# Designing a minibinder against THAP4

How can a small helical protein grip a surface made of loops and strands, where greasy side chains lie among charges and exposed backbone? Covering nonpolar atoms is generally favorable, but a polar group that loses its water needs a new partner. This is the problem posed by the target, peroxynitrite isomerase THAP4 isoform X1 from ray-finned fish (Actinopteri).

All structures and outcomes here come from computation, and none from experiment.

Target sequence, possibly a single domain: MSCPFNYSADLNPAVLPLDWLLGTWQSDEPGEGSFPSIAPFRYTETLHFSHVGQPVVNFMFNAFHAESKKPLHRECGFIRLQPGTNRVAFIIAQNSGLVEIEEGELTGQQLTLQSTALARTSFAKQPHVQQISRHIQLRADGRLEQTVCMALEGQPLTQHLHITYRRTE

Starting binder, with 72 residues and three helices: GMTEQELQAFLAEFRVVIMNMLGPGQSRAELDALEREQADHHRELRAKGELSDDNLARALANTADVFRELRQ

Predicted starting complex, target first:
């Protein structure tokens, strides 16, 4: 037994509609953030989606500084589908100490989500993110595309991040 | 220039984005370079007329505060 932590199983039928996400994705060019107060910044990102045969998909998103390759922002969690519907939920933990549930709809190979619950550690400092929305789609050219919008307290949602990826596994 | 409400949103955005974007474990040299880059960005906004002198000073102070926290 070469690795006791590996587990292989057939994909659960309940999450077959998400099969197009499975595997590993690498940003095809450094992503950029668009925020007025911040110098444009560059990062690369690897996305990993996996399963162990349960009716749930696991994910891990890892961002790295484009030049130094050091780890930056990280997110991990699970994706669930409500049986018999197109309703989807992401349960997300961020390395900043923010945890969130984002819910929305799966339409074909497109996910449209918005936060329905946000919580953070008791020692997290202000100001806090009040709302996050996320759009993920598989493009006809085979690239995965993600757009993230965020709102601080009392502000409208504004698109801040956009990045595309190529499948590597 | 910006109103006070707009400036507070600007400063808050900076803190949230920088603190959430950068993970722990950045070297001192990396933090120094990133702080200089942000300060240069704010000076560029001043040169374009998007910040007053007072608001530039407040943006630079906010940047210093954020990066001091990151060095801890």
């Amino acid at each position: 037994m070469s690795c006791p932590f590996n587990y292989s199983a057939d994909l659960n039928p309940a999450v077959l509609p998400l099969d197009w996400l499975l595997g590993t994705w690498q940003s095809d060019e450094p992503g950029e953030g668009s925020f007025p107060s911040i110098a444009p910044f560059r990062y690369t990102e690897t996305l990993h989606f996996s399963h162990v045969g349960q009716p749930v998909v696991n994910f891990m998103f890892n961002a790295f500084h484009a030049e130094s390759k050091k780890p930056l922002h990280r997110e991990c969690g699970f994706i669930r589908l409500q049986p018999g519907t197109n309703r989807v939920a992401f349960i997300i933990a961020q390395n900043s100490g923010l945890v969130e549930i984002e819910e929305g709809e799966l339409t074909g190979q497109q996910l449209t989500l918005q936060s329905t619950a946000l919580a953070r550690t008791s020692f997290a400092k202000q100001p806090h993110v009040q709302q996050i929305s996320r759009h993920i789609q598989l493009r006809a050219d085979g690239r995965l595309e993600q757009t993230v919008c965020m709102a601080l307290e009392g502000q409208p949602l504004t698109q801040h991040l956009h990045i595309t990826y190529r499948r590597t596994e | 220039g910006m109103t006070e409400q707009e400036l507070q949103a600007f400063l808050a955005e900076f803190r949230v984005v920088i603190m959430n974007m950068l993970g722990p474990g950045q070297s001192r040299a990396e933090l120094d370079a990133l702080e200089r880059e942000q300060a240069d960005h704010h000076r560029e906004l001043r040169a374009k007329g998007e910040l007053s002198d007072d608001n530039l000073a407040r943006a630079l102070a906010n940047t210093a505060d954020v990066f001091r926290e990151l060095r801890q």

At the start, the binder's first two helices meet the target loop from F35 to A39. Helix 1 also reaches target P127 and L152, while binder E30 and E69 form salt bridges with target K70 and K125, respectively. Each candidate is made from the best design so far, called the reference, and compared with it. Edits carry forward only when a candidate becomes the reference.

## 1. What does H to Y at position 41 do?

The candidate scores above the starting design and becomes the reference. In helix 2, histidine hydrogen-bonds to the backbone of target P36 and I38 and rests against I38 and A39. Tyrosine keeps the P36 bond and lies along the whole target stretch from S37 to P40. This broader coverage seems to outweigh the lost I38 bond and the loss of helix 1's backbone bonds to target H73.

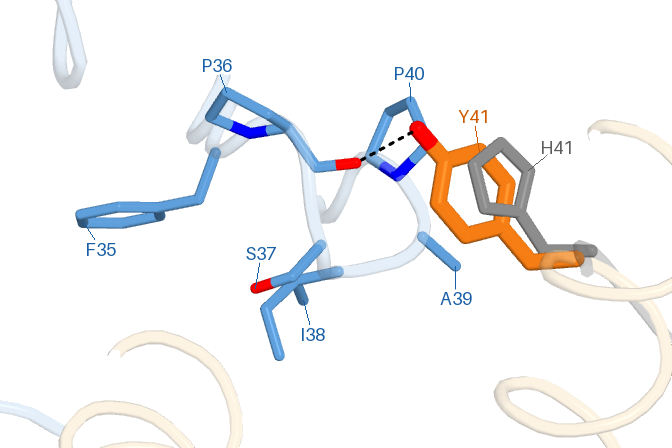
H to Y at position 41, with the old side chain in gray, the new in orange and target F35 to P40 in blue. Throughout, dashed lines are the polar contacts of just the one model drawn; only those that persist from model to model count as bonds in the text.

## 2. How does F to A at position 14 fare?

It scores about level with the reference and is not kept. This helix 1 residue loses contact with target I38 but still touches S37 and bonds to it through the backbone. The ring appears dispensable despite sitting at the interface.

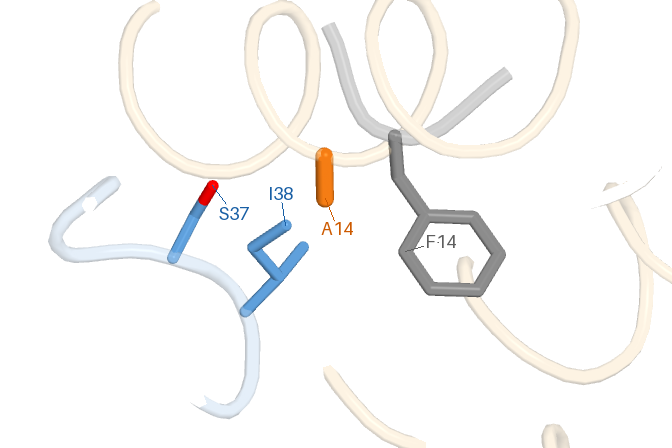
F to A at position 14, beside target S37 and I38.

## 3. What follows from N to Y at position 20?

The result scores below the reference. Asparagine, in helix 1, rests against target S96. Tyrosine instead hydrogen-bonds to target H73 and E75 and reaches M150 and L161. However, the binder shifts, and its A9, A12 and E13 lose contacts. Making room for the ring may cost more than the new interactions return.

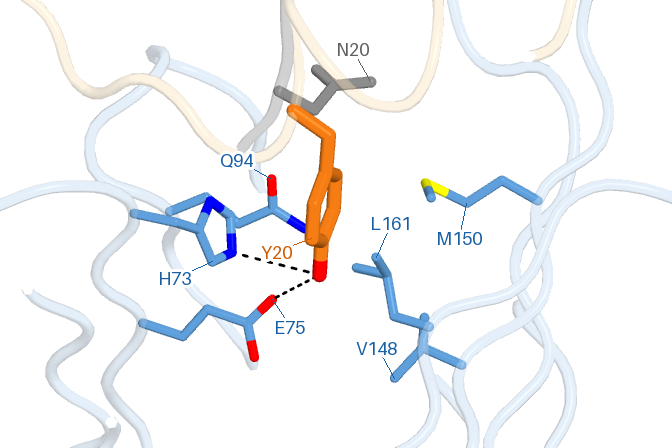
N to Y at position 20 near target H73, E75, M150 and L161, with the old binder overlaid on the new pose.

## 4. What about Q to M at position 26?

This candidate scores far below the reference. From a binder loop, glutamine hydrogen-bonds to target H65 and touches K70. Methionine has a similar length but no amide, and it finds no lasting contact. Binder L22 also lets go of target F41 and H65, suggesting that the polar link steadies its surroundings.

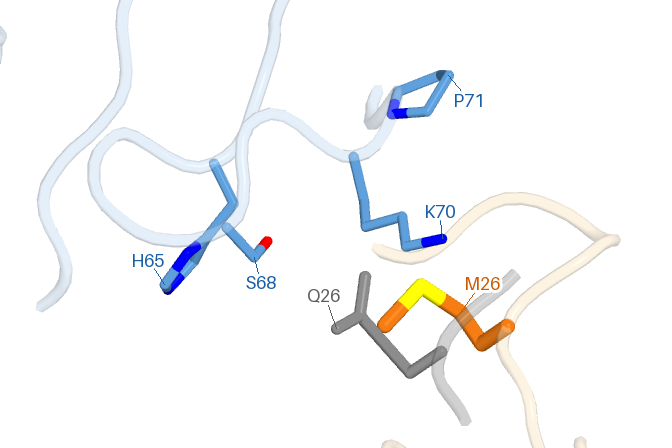
Q to M at position 26, with target H65, S68, K70 and P71.

## 5. How do F to N at position 10 and E to Q at position 37 fare together?

The pair scores far below the reference. In helix 1, phenylalanine covers target P36 and S37, whereas asparagine retains only S37. Position 37, in helix 2, touches target A39 with or without its charge. The binder moves, and its E13 loses a bond to the target S37 backbone. The missing ring is a plausible cause, though this candidate cannot separate the edits.

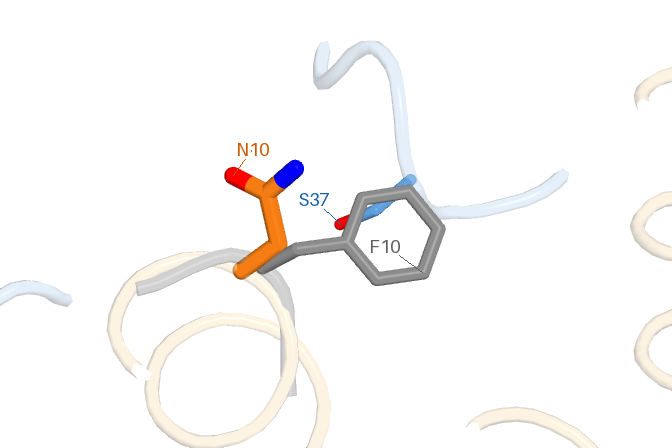
F to N at position 10 beside target S37, with the old binder overlaid on the new pose.

## 6. What comes of F to H at position 10 with E to W at position 13?

Together they score far below the reference. Histidine loses target P36 and the backbone bond to S37. Tryptophan reaches target M150, L152 and their neighbors and bonds to Q155, but gives up glutamate's contact with F35 and hydrogen bonds to S37. Both helix 1 edits withdraw contacts from the same target loop, so either could be responsible.

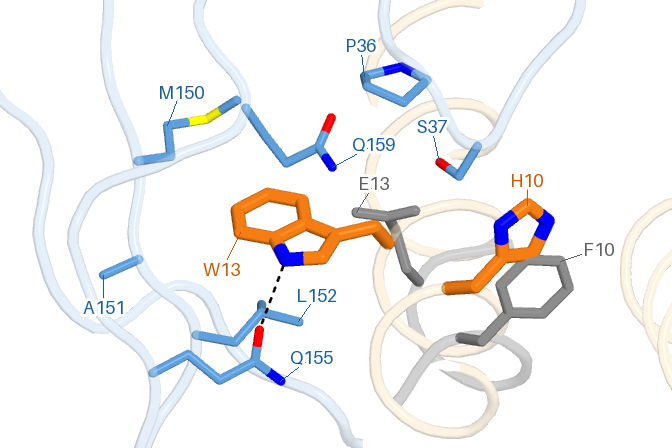
F to H at position 10 and E to W at position 13, with target P36, S37, M150, L152 and Q155.

## 7. How does A to Q at position 9 compare?

It scores below the reference. Both side chains touch target Q155 from helix 1, but binder E13 now loses target L152, and binder L22 loses target H65. The longer side chain gains no new partner and may disturb how the helix sits.

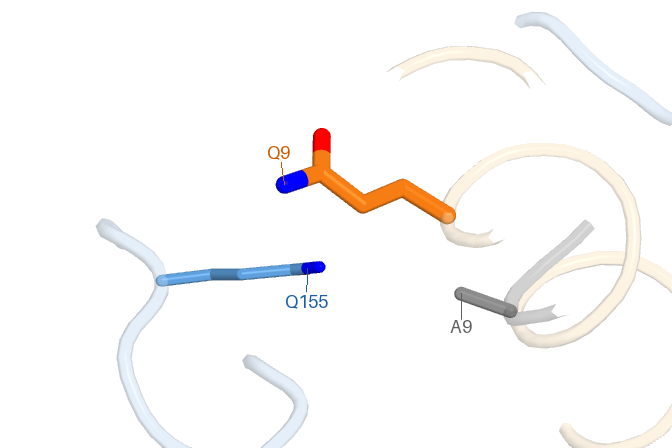
A to Q at position 9, beside target Q155.

## 8. What does Q to N at position 38 change?

The score is essentially unchanged, so the reference stays. Either amide hydrogen-bonds from helix 2 to the backbone of target A39, which probably explains why the shorter one is tolerated.

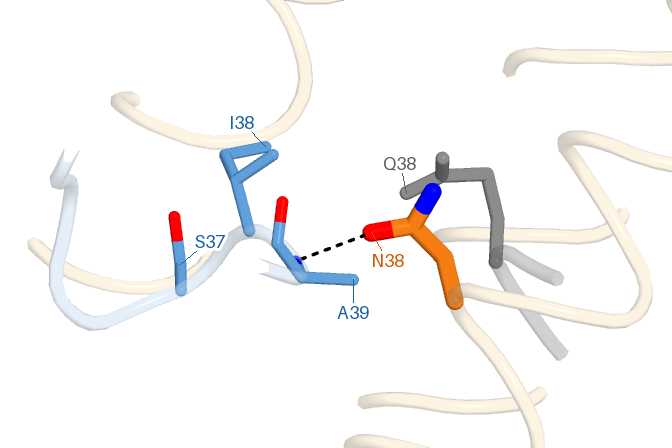
Q to N at position 38, with target S37, I38 and A39.

## 9. What happens with A to S at position 9?

Candidate and reference score about the same, and alanine stays. Its contact with target Q155 gives way to serine's faint brush with E153 and Q155. Taken with the glutamine result, this suggests that small size matters more here than polarity.

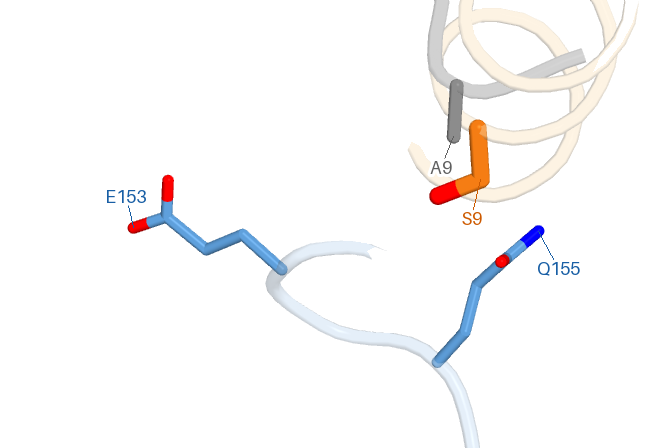
A to S at position 9, near target E153 and Q155.

## 10. What does F to N at position 10 do alone?

By itself, it scores far below the reference. Asparagine touches target S37 but loses P36 and the backbone bond to S37. The binder again shifts, breaking the bond from its E13 to the target S37 backbone. A large drop therefore needs no edit at position 37. Aromatic rings stack well on proline, and binder F10 may seat the helix this way.

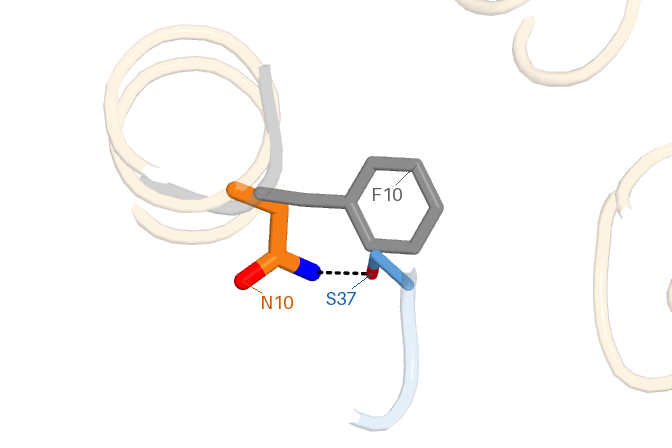
F to N at position 10 and target S37, with the old binder superimposed on the new pose.

## 11. Where does R to K at position 15 land?

Lysine scores below the reference. Arginine has no stable target contact at this helix 1 position, and lysine only grazes target K125 and Q126. Farther away, binder L22 and Q26 lose their hydrogen bonds to target H65. That may matter, but the local contacts do not explain the drop.

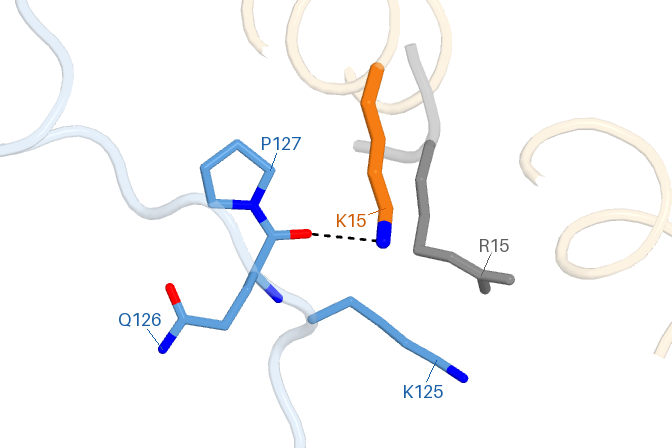
R to K at position 15, near target K125, Q126 and P127.

## 12. What is the effect of A to M at position 12?

The candidate scores below the reference. Methionine keeps alanine's contact with target P127 and adds L152. Elsewhere on helix 1, backbone bonds to target H73 return, while binder A9 loses target Q155 and binder L22 loses target H65. The added bulk seems to force an unfavorable trade.

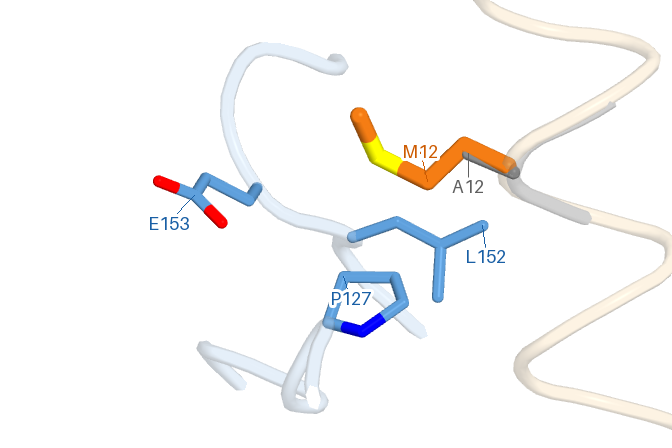
A to M at position 12 near target P127, L152 and E153, with the old binder overlaid on the new pose.

## 13. How does P to M at position 24 fare?

It scores above the reference and takes its place. In this binder loop, proline only skims target P71, and methionine skims P71 and N95. Binder E69 gains contact with target K125, while binder E13 loses target L152. These changes offer no clear explanation, although removing proline's backbone constraint might let the loop settle differently.

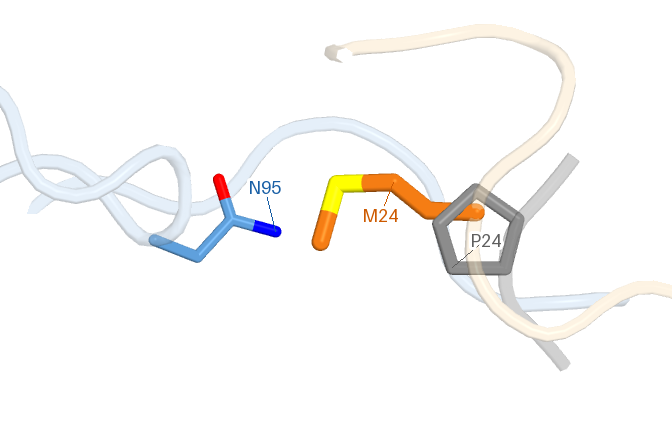
P to M at position 24, near target N95.

## 14. What about A to E at position 12 with M to A at position 21?

This combination scores below the reference. Glutamate still touches target P127. Later in helix 1, methionine lies against target F41, H73 and L161, whereas alanine hardly reaches L72. Lost nonpolar contact could explain the result, but so could the added bulk and charge at position 12.

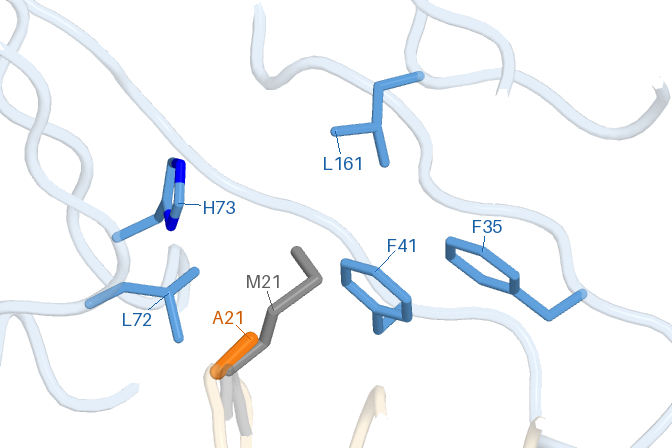
M to A at position 21, with target F41, L72, H73 and L161.

## 15. What does K to R at position 48 do?

It scores on a par with the reference and is not adopted. Neither side chain makes lasting contact with the target from this part of helix 2, and the charge is conserved, so the interface probably changes little.

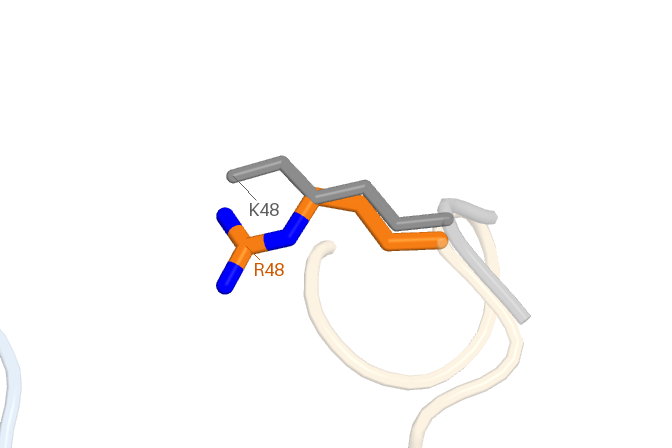
K to R at position 48, with no target residue near enough to draw.

## 16. What follows from V to W at position 16 with M to Y at position 19?

Scoring above the reference, this pair of helix 1 edits is kept. Valine touches target P127 and L152, and tryptophan extends that coverage to F35, V129 and M150, a nonpolar patch suited to its broad ring. Tyrosine lies against target K125, where methionine has no stable contact. Binder M21 loses target L161, but the added coverage appears to outweigh this. Neither edit is tested alone, so the credit cannot be divided.

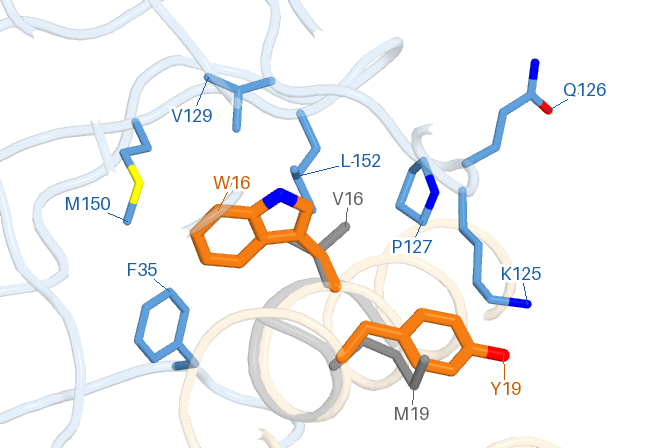
V to W at position 16 and M to Y at position 19, with target F35, K125, P127, V129, M150 and L152.

## The resulting design

Candidate 16 is the best overall and scores far above the start, with a confidently predicted interface. It carries V to W at position 16, M to Y at position 19, P to M at position 24 and H to Y at position 41.

Final sequence: GMTEQELQAFLAEFRWVIYNMLGMGQSRAELDALEREQADYHRELRAKGELSDDNLARALANTADVFRELRQ

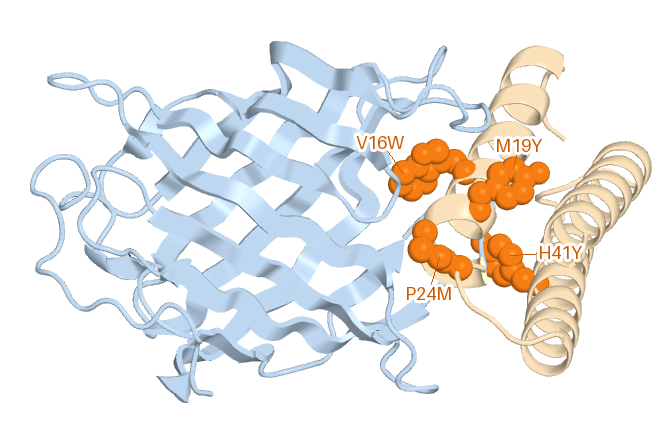
The final complex, with the target in pale blue, the binder in pale orange and side chains that differ from the start as orange spheres.

## What this target wants from a binder

The predictions favor covering the target loop from F35 to P40 with both rings and hydrogen bonds. Binder F10 and Y41 supply aromatic surfaces, while E13, H42 and an amide at position 38 supply polar partners. The ring at position 14 appears optional.

Over the neighboring nonpolar surface and target K125, the favored design places large side chains at binder W16, Y19 and M21, though the evidence for each comes from paired edits. It also retains the salt bridges from binder E30 and E69. In the binder loop, the predictions prefer methionine to proline at position 24 and glutamine to methionine at position 26, even though neither is a steady contact in the final model.

They also favor small residues at positions 9 and 12, and arginine over lysine at position 15. They argue against replacing F10 with a small polar residue or putting tyrosine at position 20. Added bulk tends to be favored where it extends existing contacts and leaves the rest of the binder seated.